Designing an antibody against Uclacyanin-3

The binder covers a surface made mostly of loops, with a few strand and helix residues, on the phytocyanin domain of Uclacyanin-3 from Arabidopsis thaliana. Small polar side chains are mixed there with hydrophobic ones. All structures and outcomes described here are computed predictions, not measurements.

Target sequence: ATFKVGDISGWTSNLDYTVWLTGKTFRVGDTLEFVYGLSHSVSVVDKAGYDNCDSSGATQNFADGDTKIDLTTVGTMHFLCPTFGHCKNGMKLAVPVLA

Starting antibody Fv: VH: EVQLVESGGGLVQPGGSLRLSCAASGFTFIDAFMNWVRQAPGKGLEWVGEIAGKSNGYTTHYAESVKGRFTISRDDSKNSLYLQMNSLKTEDTAVYYCAREVDYDDDDDDDDYGFEPWGQGTTVTVSS VL: DIVMTQTPLSLSVTPGQPASISCKSSQSYFEYILSLNLNWVLQKPGQSPQRLIYELSNRASGVPDRFSGSGSGTDFTLKISRVEAEDVGVYYCMQMFKKITFGQGTKLEIK

Backbone model:
Amino acid sequence: ATFKVGDISGWTSNLDYTVWLTGKTFRVGDTLEFVYGLSHSVSVVDKAGYDNCDSSGATQNFADGDTKIDLTTVGTMHFLCPTFGHCKNGMKLAVPVLA
Amino acid sequence: EVQLVESGGGLVQPGGSLRLSCAASGFTFIDAFMNWVRQAPGKGLEWVGEIAGKSNGYTTHYAESVKGRFTISRDDSKNSLYLQMNSLKTEDTAVYYCAREVDYDDDDDDDDYGFEPWGQGTTVTVSS
Amino acid sequence: DIVMTQTPLSLSVTPGQPASISCKSSQSYFEYILSLNLNWVLQKPGQSPQRLIYELSNRASGVPDRFSGSGSGTDFTLKISRVEAEDVGVYYCMQMFKKITFGQGTKLEIK
């Protein structure tokens, strides 16, 4: 299945993504879609990067405004927006992925 | 206190090249998204392009009208933004502004989005 | 590309009277994200552009509360409840989704 991160609100600094995660189950083969304006981007980080809002060690970076990321590995994937202040104010996402 | 100052404008013939600079002060430049916007004489505003900050990977985006001819770059050590313009056409005649794209969500300040500040502009004239 | 269409292109207003400027987006997909990225910019005569409204309805610092922005879907509006002489200039809507585009501008003059 494809999950639109934030649903109709998309990937923005104005939403609490812990609320969006509630009641959702993510499995290998699912896809996350991030839709956002030019002032945002998507960084795929490890847990330390997620906890510290630090994208310097990001394994992937996207800025195309409509980013689709396939969930291919069991475990938790971590995402954040590196734009100043955004991650610290909640623009980050930790997605547990099941088999 | 936040200032942007453009320079490098002038008269150039069609097919020529010109490099514009934008000197920034009063803010943390390395994290800022920076933009070029132009205004032809008697016309409205037209976005030229954008370059992201270091944390966003310095990605660039361009208006279709300039793609392939213009290149945006930056030097964070000098707090400077650049626009390299090649293969200039008469329709590129305009005042060129740099603008900081603001999208801060700081706990200590109000949210602040959009283009602020804008520089005073530098004039490019492309004519025979 | 998303085209932003402003109406009217020119507006002449008696001081103290209200003014309303419309901006319509050609893009109907992603309407909610468009509204989160919709801005208004004012260029006063002989000056550089300045930020007026951001994220649809938020006034920039120093902007009087007689200015208000609103909209939904693809239709956006800037209103000035009581026009003053200092409000003359050209008003642009600006969208910041994927690429940045401006409306054509609306010139506001005092009658």

Numbering is sequential along each chain. At the start, heavy-chain Glu50 and His61 and light-chain Met96 and Ile100 surround target Leu38. The light-chain loops also cover target Ile8, Ser9, Val35 and Tyr36, while CDR-H2 meets target Ser41, Ala63, Pro82 and Thr83. Each design is compared with the baseline, the best design so far, and its mutations carry forward only if it becomes the new baseline.

1. Imagine methionine in place of heavy-chain Phe33 (CDR-H1), which rests on target Ser39, and glutamine in place of light-chain Tyr32 (CDR-L1), which covers target Ile8 and Ser9. How would affinity compare? It is predicted to be far lower. The antibody cannot be placed reliably, so its new contacts are unknown. One or both aromatic rings probably supply important packing.

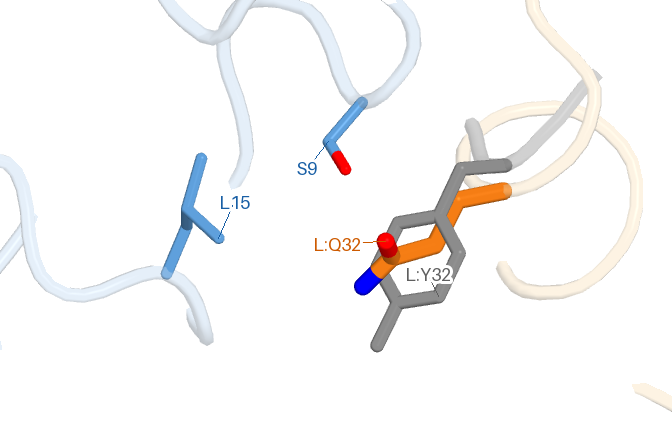
Glutamine in place of light-chain Tyr32 near target Ser9 and Leu15, with the old binder laid onto the new pose (old side chain gray, new orange, target blue). The close-ups each come from a single predicted structure, whose polar contacts are dashed; the text counts only contacts that most of the models share.

2. What verdict would you give valine in place of light-chain Ile33 and lysine in place of light-chain Leu36, both in CDR-L1? The isoleucine grazes target Ile8 to Gly10, Val35 and Tyr36, and the leucine brushes target Ser9 and Thr12. Neutral; predicted binding is flat. The valine settles against target Val35 as light-chain Phe30 loses that contact, and the lysine only skims the surface. This looks like an exchange of contacts with little net gain.

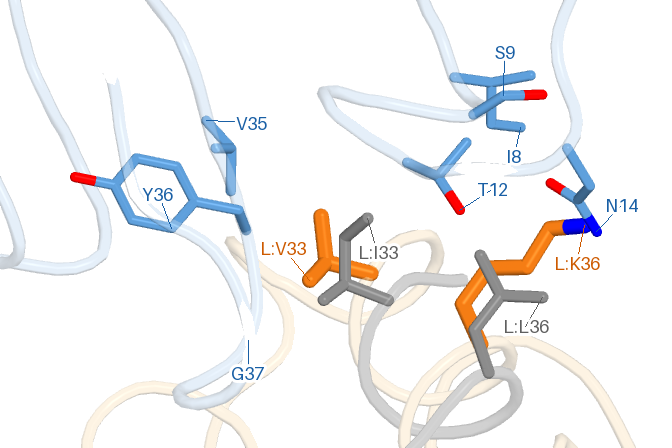
Valine and lysine in place of light-chain Ile33 and Leu36, with target Ser9, Thr12, Asn14 and Val35.

3. Does isoleucine in place of heavy-chain Tyr104, a CDR-H3 residue lightly touching target Phe84 and His86, push affinity up or down? Neither direction, the prediction suggests. The isoleucine's backbone hydrogen-bonds to target His86, while heavy-chain Glu101 loses its packing against target Ser39. The ring probably contributes little in this baseline.

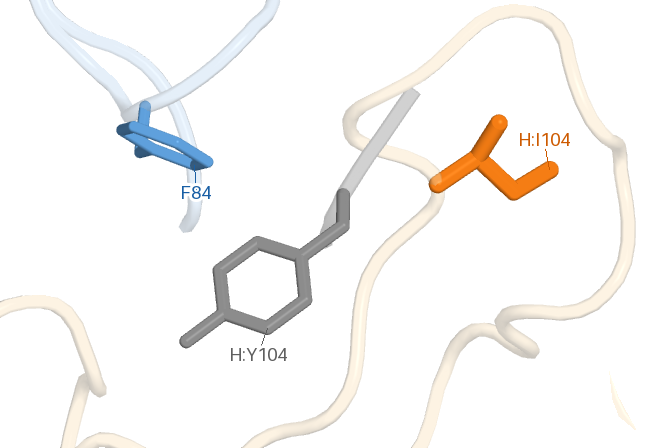
Isoleucine in place of heavy-chain Tyr104, beside target Phe84.

4. Suppose the only change is tryptophan in place of light-chain Lys98 (CDR-L3), which just reaches target Asp66. How would affinity compare? It is predicted to be roughly unchanged. The large ring lies against target Leu38, Asp64 and Gly65, but Leu38 loses its backbone hydrogen bond with light-chain Met96 and its packing with light-chain Ile100. The gains and losses may cancel.

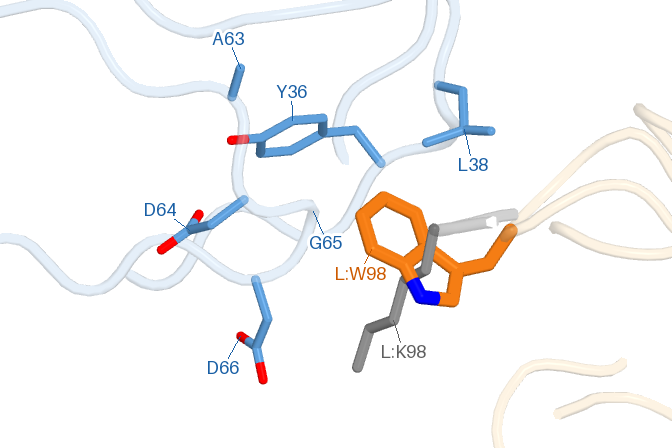
Tryptophan in place of light-chain Lys98, with target Leu38, Asp64, Gly65 and Asp66.

5. How would you judge lysine in place of light-chain Phe30, which sits against target Val35, together with leucine in place of the loosely engaged light-chain Ile33? Unfavourable; predicted binding goes down. The leucine reaches target Val35, but the lysine finds no lasting partner, and two contacts with target Leu38 disappear. Trading a ring for a charge beside a hydrophobic valine is a plausible cause, although neither CDR-L1 mutation is tested alone.

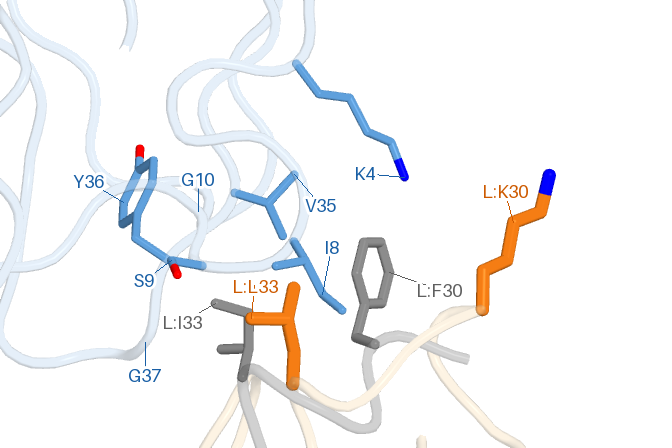
Lysine and leucine in place of light-chain Phe30 and Ile33, with target Lys4, Ile8, Val35 and Tyr36.

6. Which way does affinity move with asparagine in place of heavy-chain Gly57, a CDR-H2 residue with no stable target contact? Up, by prediction, and this design becomes the baseline. The asparagine hydrogen-bonds to target Asn61. An amide can both donate and accept hydrogen bonds, so it probably suits this polar strand residue, which glycine has no side chain to reach.

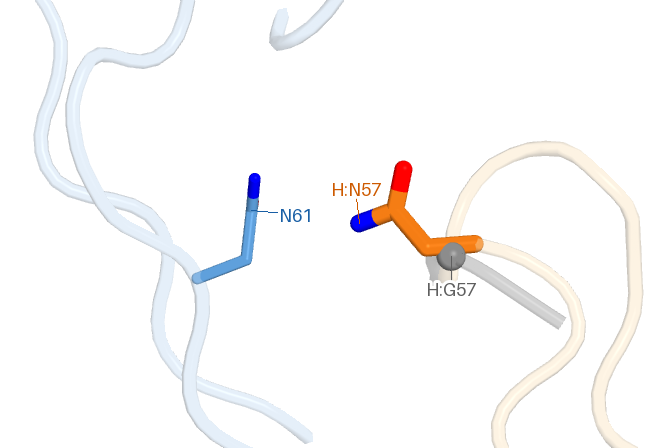
Asparagine in place of heavy-chain Gly57, beside target Asn61.

7. Picture tyrosine in place of both heavy-chain Glu50 (CDR-H2), which lies against target Leu38, and light-chain Ile33, which now rests on target Ser9 and Val35. How would affinity compare? It is predicted to be lower than the baseline's. The heavy-chain tyrosine keeps the Leu38 contact and hydrogen-bonds to the backbone of target Ala63, but the light-chain tyrosine loses Val35. The antibody shifts, giving up packing at target Ala63, Thr83 and Phe84. One or both rings may be too bulky for the original fit.

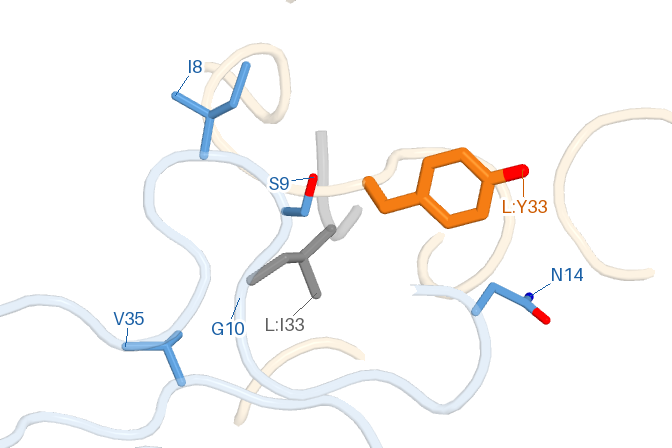
Tyrosine in place of light-chain Ile33, with target Ile8, Ser9, Asn14 and Val35.

8. What is your verdict on phenylalanine in place of heavy-chain Asp105 (CDR-H3), which grazes target Ser13, Asn14 and Asn89, plus histidine in place of light-chain Phe30, which covers target Val35? Mildly favourable; predicted binding rises slightly, and both mutations join the baseline. The new phenylalanine lies along target Phe84, Gly85 and His86, and its backbone hydrogen-bonds to target Asn89. The histidine keeps a ring against Val35 and adds a hydrogen bond to target Asp66. Either mutation could explain the small gain.

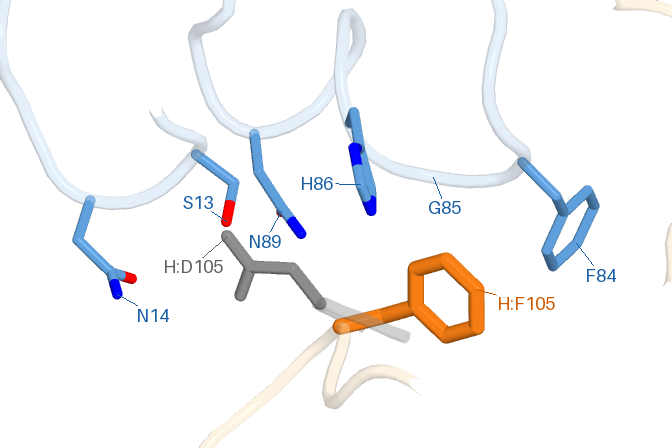
Phenylalanine in place of heavy-chain Asp105, with target Phe84, Gly85, His86 and Asn89.

9. Does affinity rise or fall with valine in place of heavy-chain Phe105, which spans target Phe84 to His86, and asparagine in place of light-chain Phe97 (CDR-L3), which presses on target Val35 and Tyr36? It is predicted to fall. The valine still fits against target Ser13, His86 and Asn89. The asparagine makes a backbone hydrogen bond with target Leu38 but does not replace the ring's packing. Losing that hydrophobic cover may be the cost, though the two mutations are not separated.

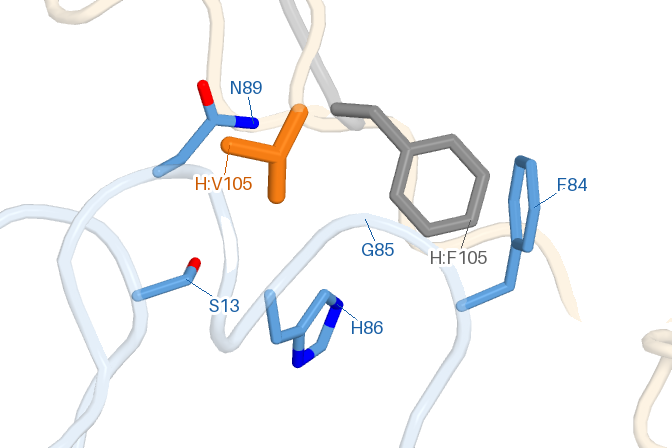
Valine in place of heavy-chain Phe105, with target Ser13, Phe84, His86 and Asn89.

10. Imagine only serine in place of heavy-chain Phe105, the ring along target Phe84 to His86. How would affinity compare? Predicted affinity is comparable, and phenylalanine stays. The serine hydrogen-bonds to target His86, and heavy-chain Glu101 gains contacts with target Ser39. Polar contacts can apparently stand in for this ring, which hints that the loss in design 9 comes from replacing light-chain Phe97.

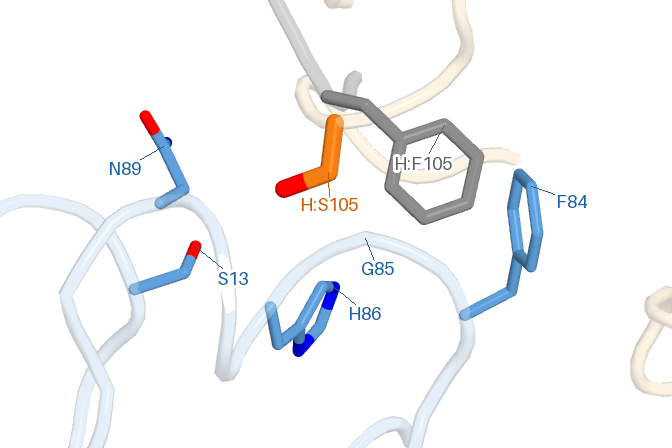
Serine in place of heavy-chain Phe105, with target Phe84, Gly85, His86 and Asn89.

11. How would you rate alanine in place of light-chain Tyr32, which lies across target Ile8 and Ser9? Unfavourable; computed binding goes down. Alanine keeps the contact with Ile8 but loses Ser9, and heavy-chain Ser55 comes off target Pro82. Contacts gained elsewhere do not compensate. A methyl group is probably too small to cover this loop, and the missing tyrosine may also account for part of the drop in design 1.

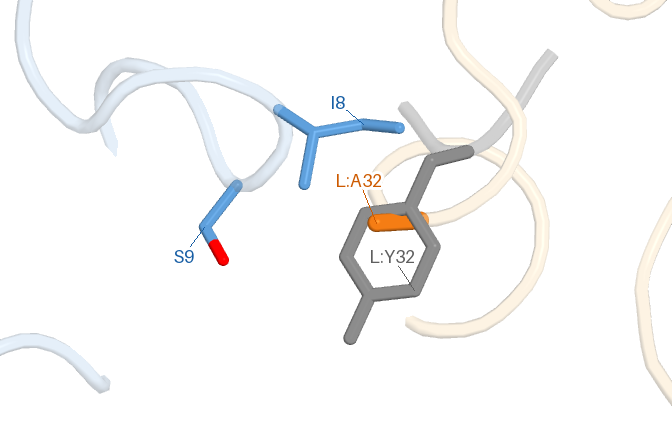
Alanine in place of light-chain Tyr32, beside target Ile8 and Ser9.

12. Is affinity pushed up or down by serine in place of heavy-chain Gly53 (CDR-H2), which has no persistent target contact, and valine in place of light-chain Ile33, now against target Ser9, Val35 and Tyr36? Up, in the prediction, and both mutations enter the baseline. The valine keeps Val35 and Tyr36. The serine makes no lasting contact itself, but nearby heavy-chain Ser55 gains a hydrogen bond to the backbone of target Pro82. Serine may steady the loop, or the smaller valine may fit better. Design 2 contains the same valine without a gain, but among different residues, so the credit remains open.

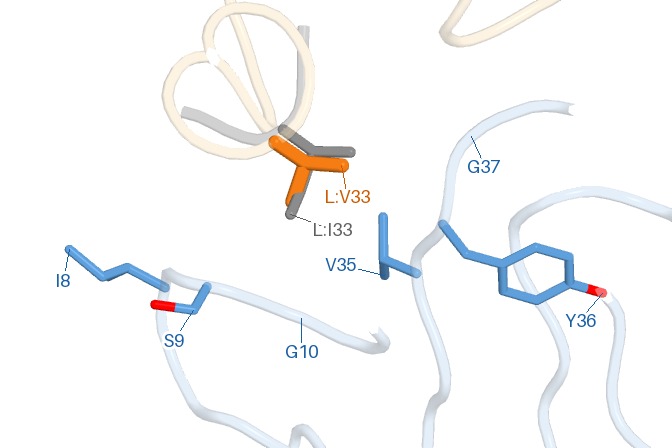
Valine in place of light-chain Ile33, with target Ser9, Val35 and Tyr36.

13. Consider glycine in place of heavy-chain Asp110, a CDR-H3 residue with no regular partner on the target. How would affinity compare? It is modelled as roughly unchanged. Glycine finds no partner either, so this side chain probably matters little. A new salt bridge between heavy-chain Asp106 and target Lys88 brings no evident benefit.

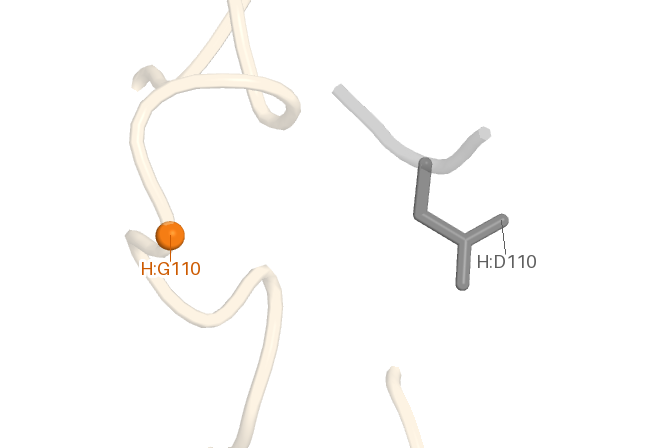
Glycine in place of heavy-chain Asp110, with the old binder laid onto the new pose and no target residue close enough to draw.

14. What verdict fits aspartate in place of heavy-chain Ser55, which touches target Pro82 and hydrogen-bonds to its backbone? Neutral; predicted binding is flat. The aspartate only brushes Pro82 and the target's own Ser55. The bond is lost, probably because a carboxylate cannot donate as a hydroxyl does, and heavy-chain Asp103 also loses hydrogen bonds to target Ser39 and His86. New contacts with target Thr12, Asn14 and Asn89 may compensate, but do not clearly explain the tolerance.

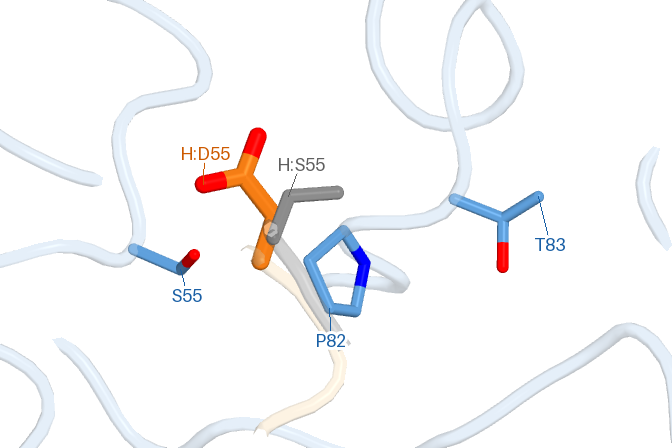
Aspartate in place of heavy-chain Ser55, with target Ser55, Pro82 and Thr83.

15. Does affinity go up or down with glycine in place of both the unengaged heavy-chain Asp110 and light-chain Lys99 (CDR-L3), which skims target Leu38? Neither, it seems from the prediction. The heavy-chain glycine remains unengaged and the light-chain glycine still grazes Leu38, while some contacts are exchanged elsewhere. Together with design 13, this suggests that neither charged side chain contributes much.

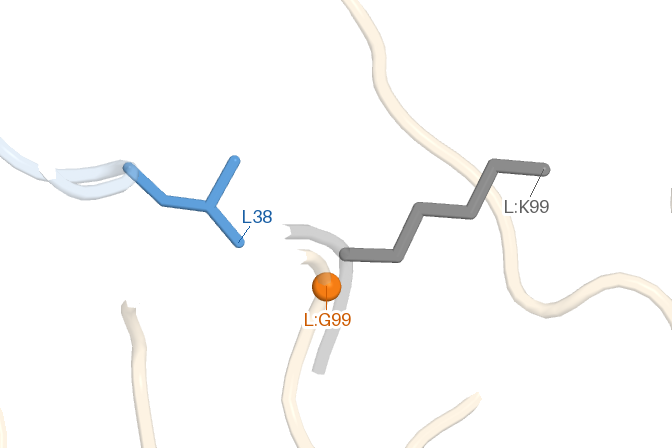
Glycine in place of light-chain Lys99, beside target Leu38.

The best design overall is design 12, which is predicted to bind far better than the starting antibody, with moderate confidence in its modelled interface. It carries the mutations to heavy-chain Ser53, Asn57 and Phe105 and to light-chain His30 and Val33.

Final sequence: VH: EVQLVESGGGLVQPGGSLRLSCAASGFTFIDAFMNWVRQAPGKGLEWVGEIASKSNNYTTHYAESVKGRFTISRDDSKNSLYLQMNSLKTEDTAVYYCAREVDYFDDDDDDDYGFEPWGQGTTVTVSS VL: DIVMTQTPLSLSVTPGQPASISCKSSQSYHEYVLSLNLNWVLQKPGQSPQRLIYELSNRASGVPDRFSGSGSGTDFTLKISRVEAEDVGVYYCMQMFKKITFGQGTKLEIK

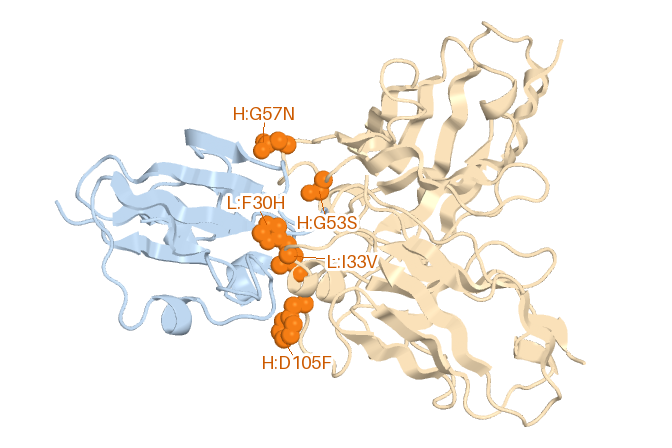
The whole final complex, with the target pale blue, the binder pale orange and side chains that differ from the start as orange spheres.

What does this target want from a binder? On the light-chain side, the predictions favor ring and hydrophobic packing. Tyr32 over target Ile8 and Ser9 has the most direct support. Paired mutations also point to light-chain Phe97 and a compact Val33 against target Val35 and Tyr36, and to a ring at light-chain position 30, where histidine covers Val35 and, in the final model, hydrogen-bonds to target Lys4. Target Leu38 stays held by heavy-chain His61, light-chain Ile100 and the backbone of light-chain Met96.

On the heavy-chain side, the predictions favor neutral hydrogen-bonding groups in CDR-H2. Asn57, which reaches target Asn61, is the only gain traced to a single mutation, and the untested Asn56 beside it bonds to target Ser41 and Thr83. CDR-H3 meets target Ser39, Phe84, His86 and Asn89, but tolerates changes at positions 104, 105 and 110.

The predictions argue against stripping the light-chain rings at positions 30, 32 and 97 and, less certainly, against replacing heavy-chain Phe33. They also disfavor tyrosines placed together at heavy-chain position 50 and light-chain position 33. New contacts are expected to help little when they displace existing ones.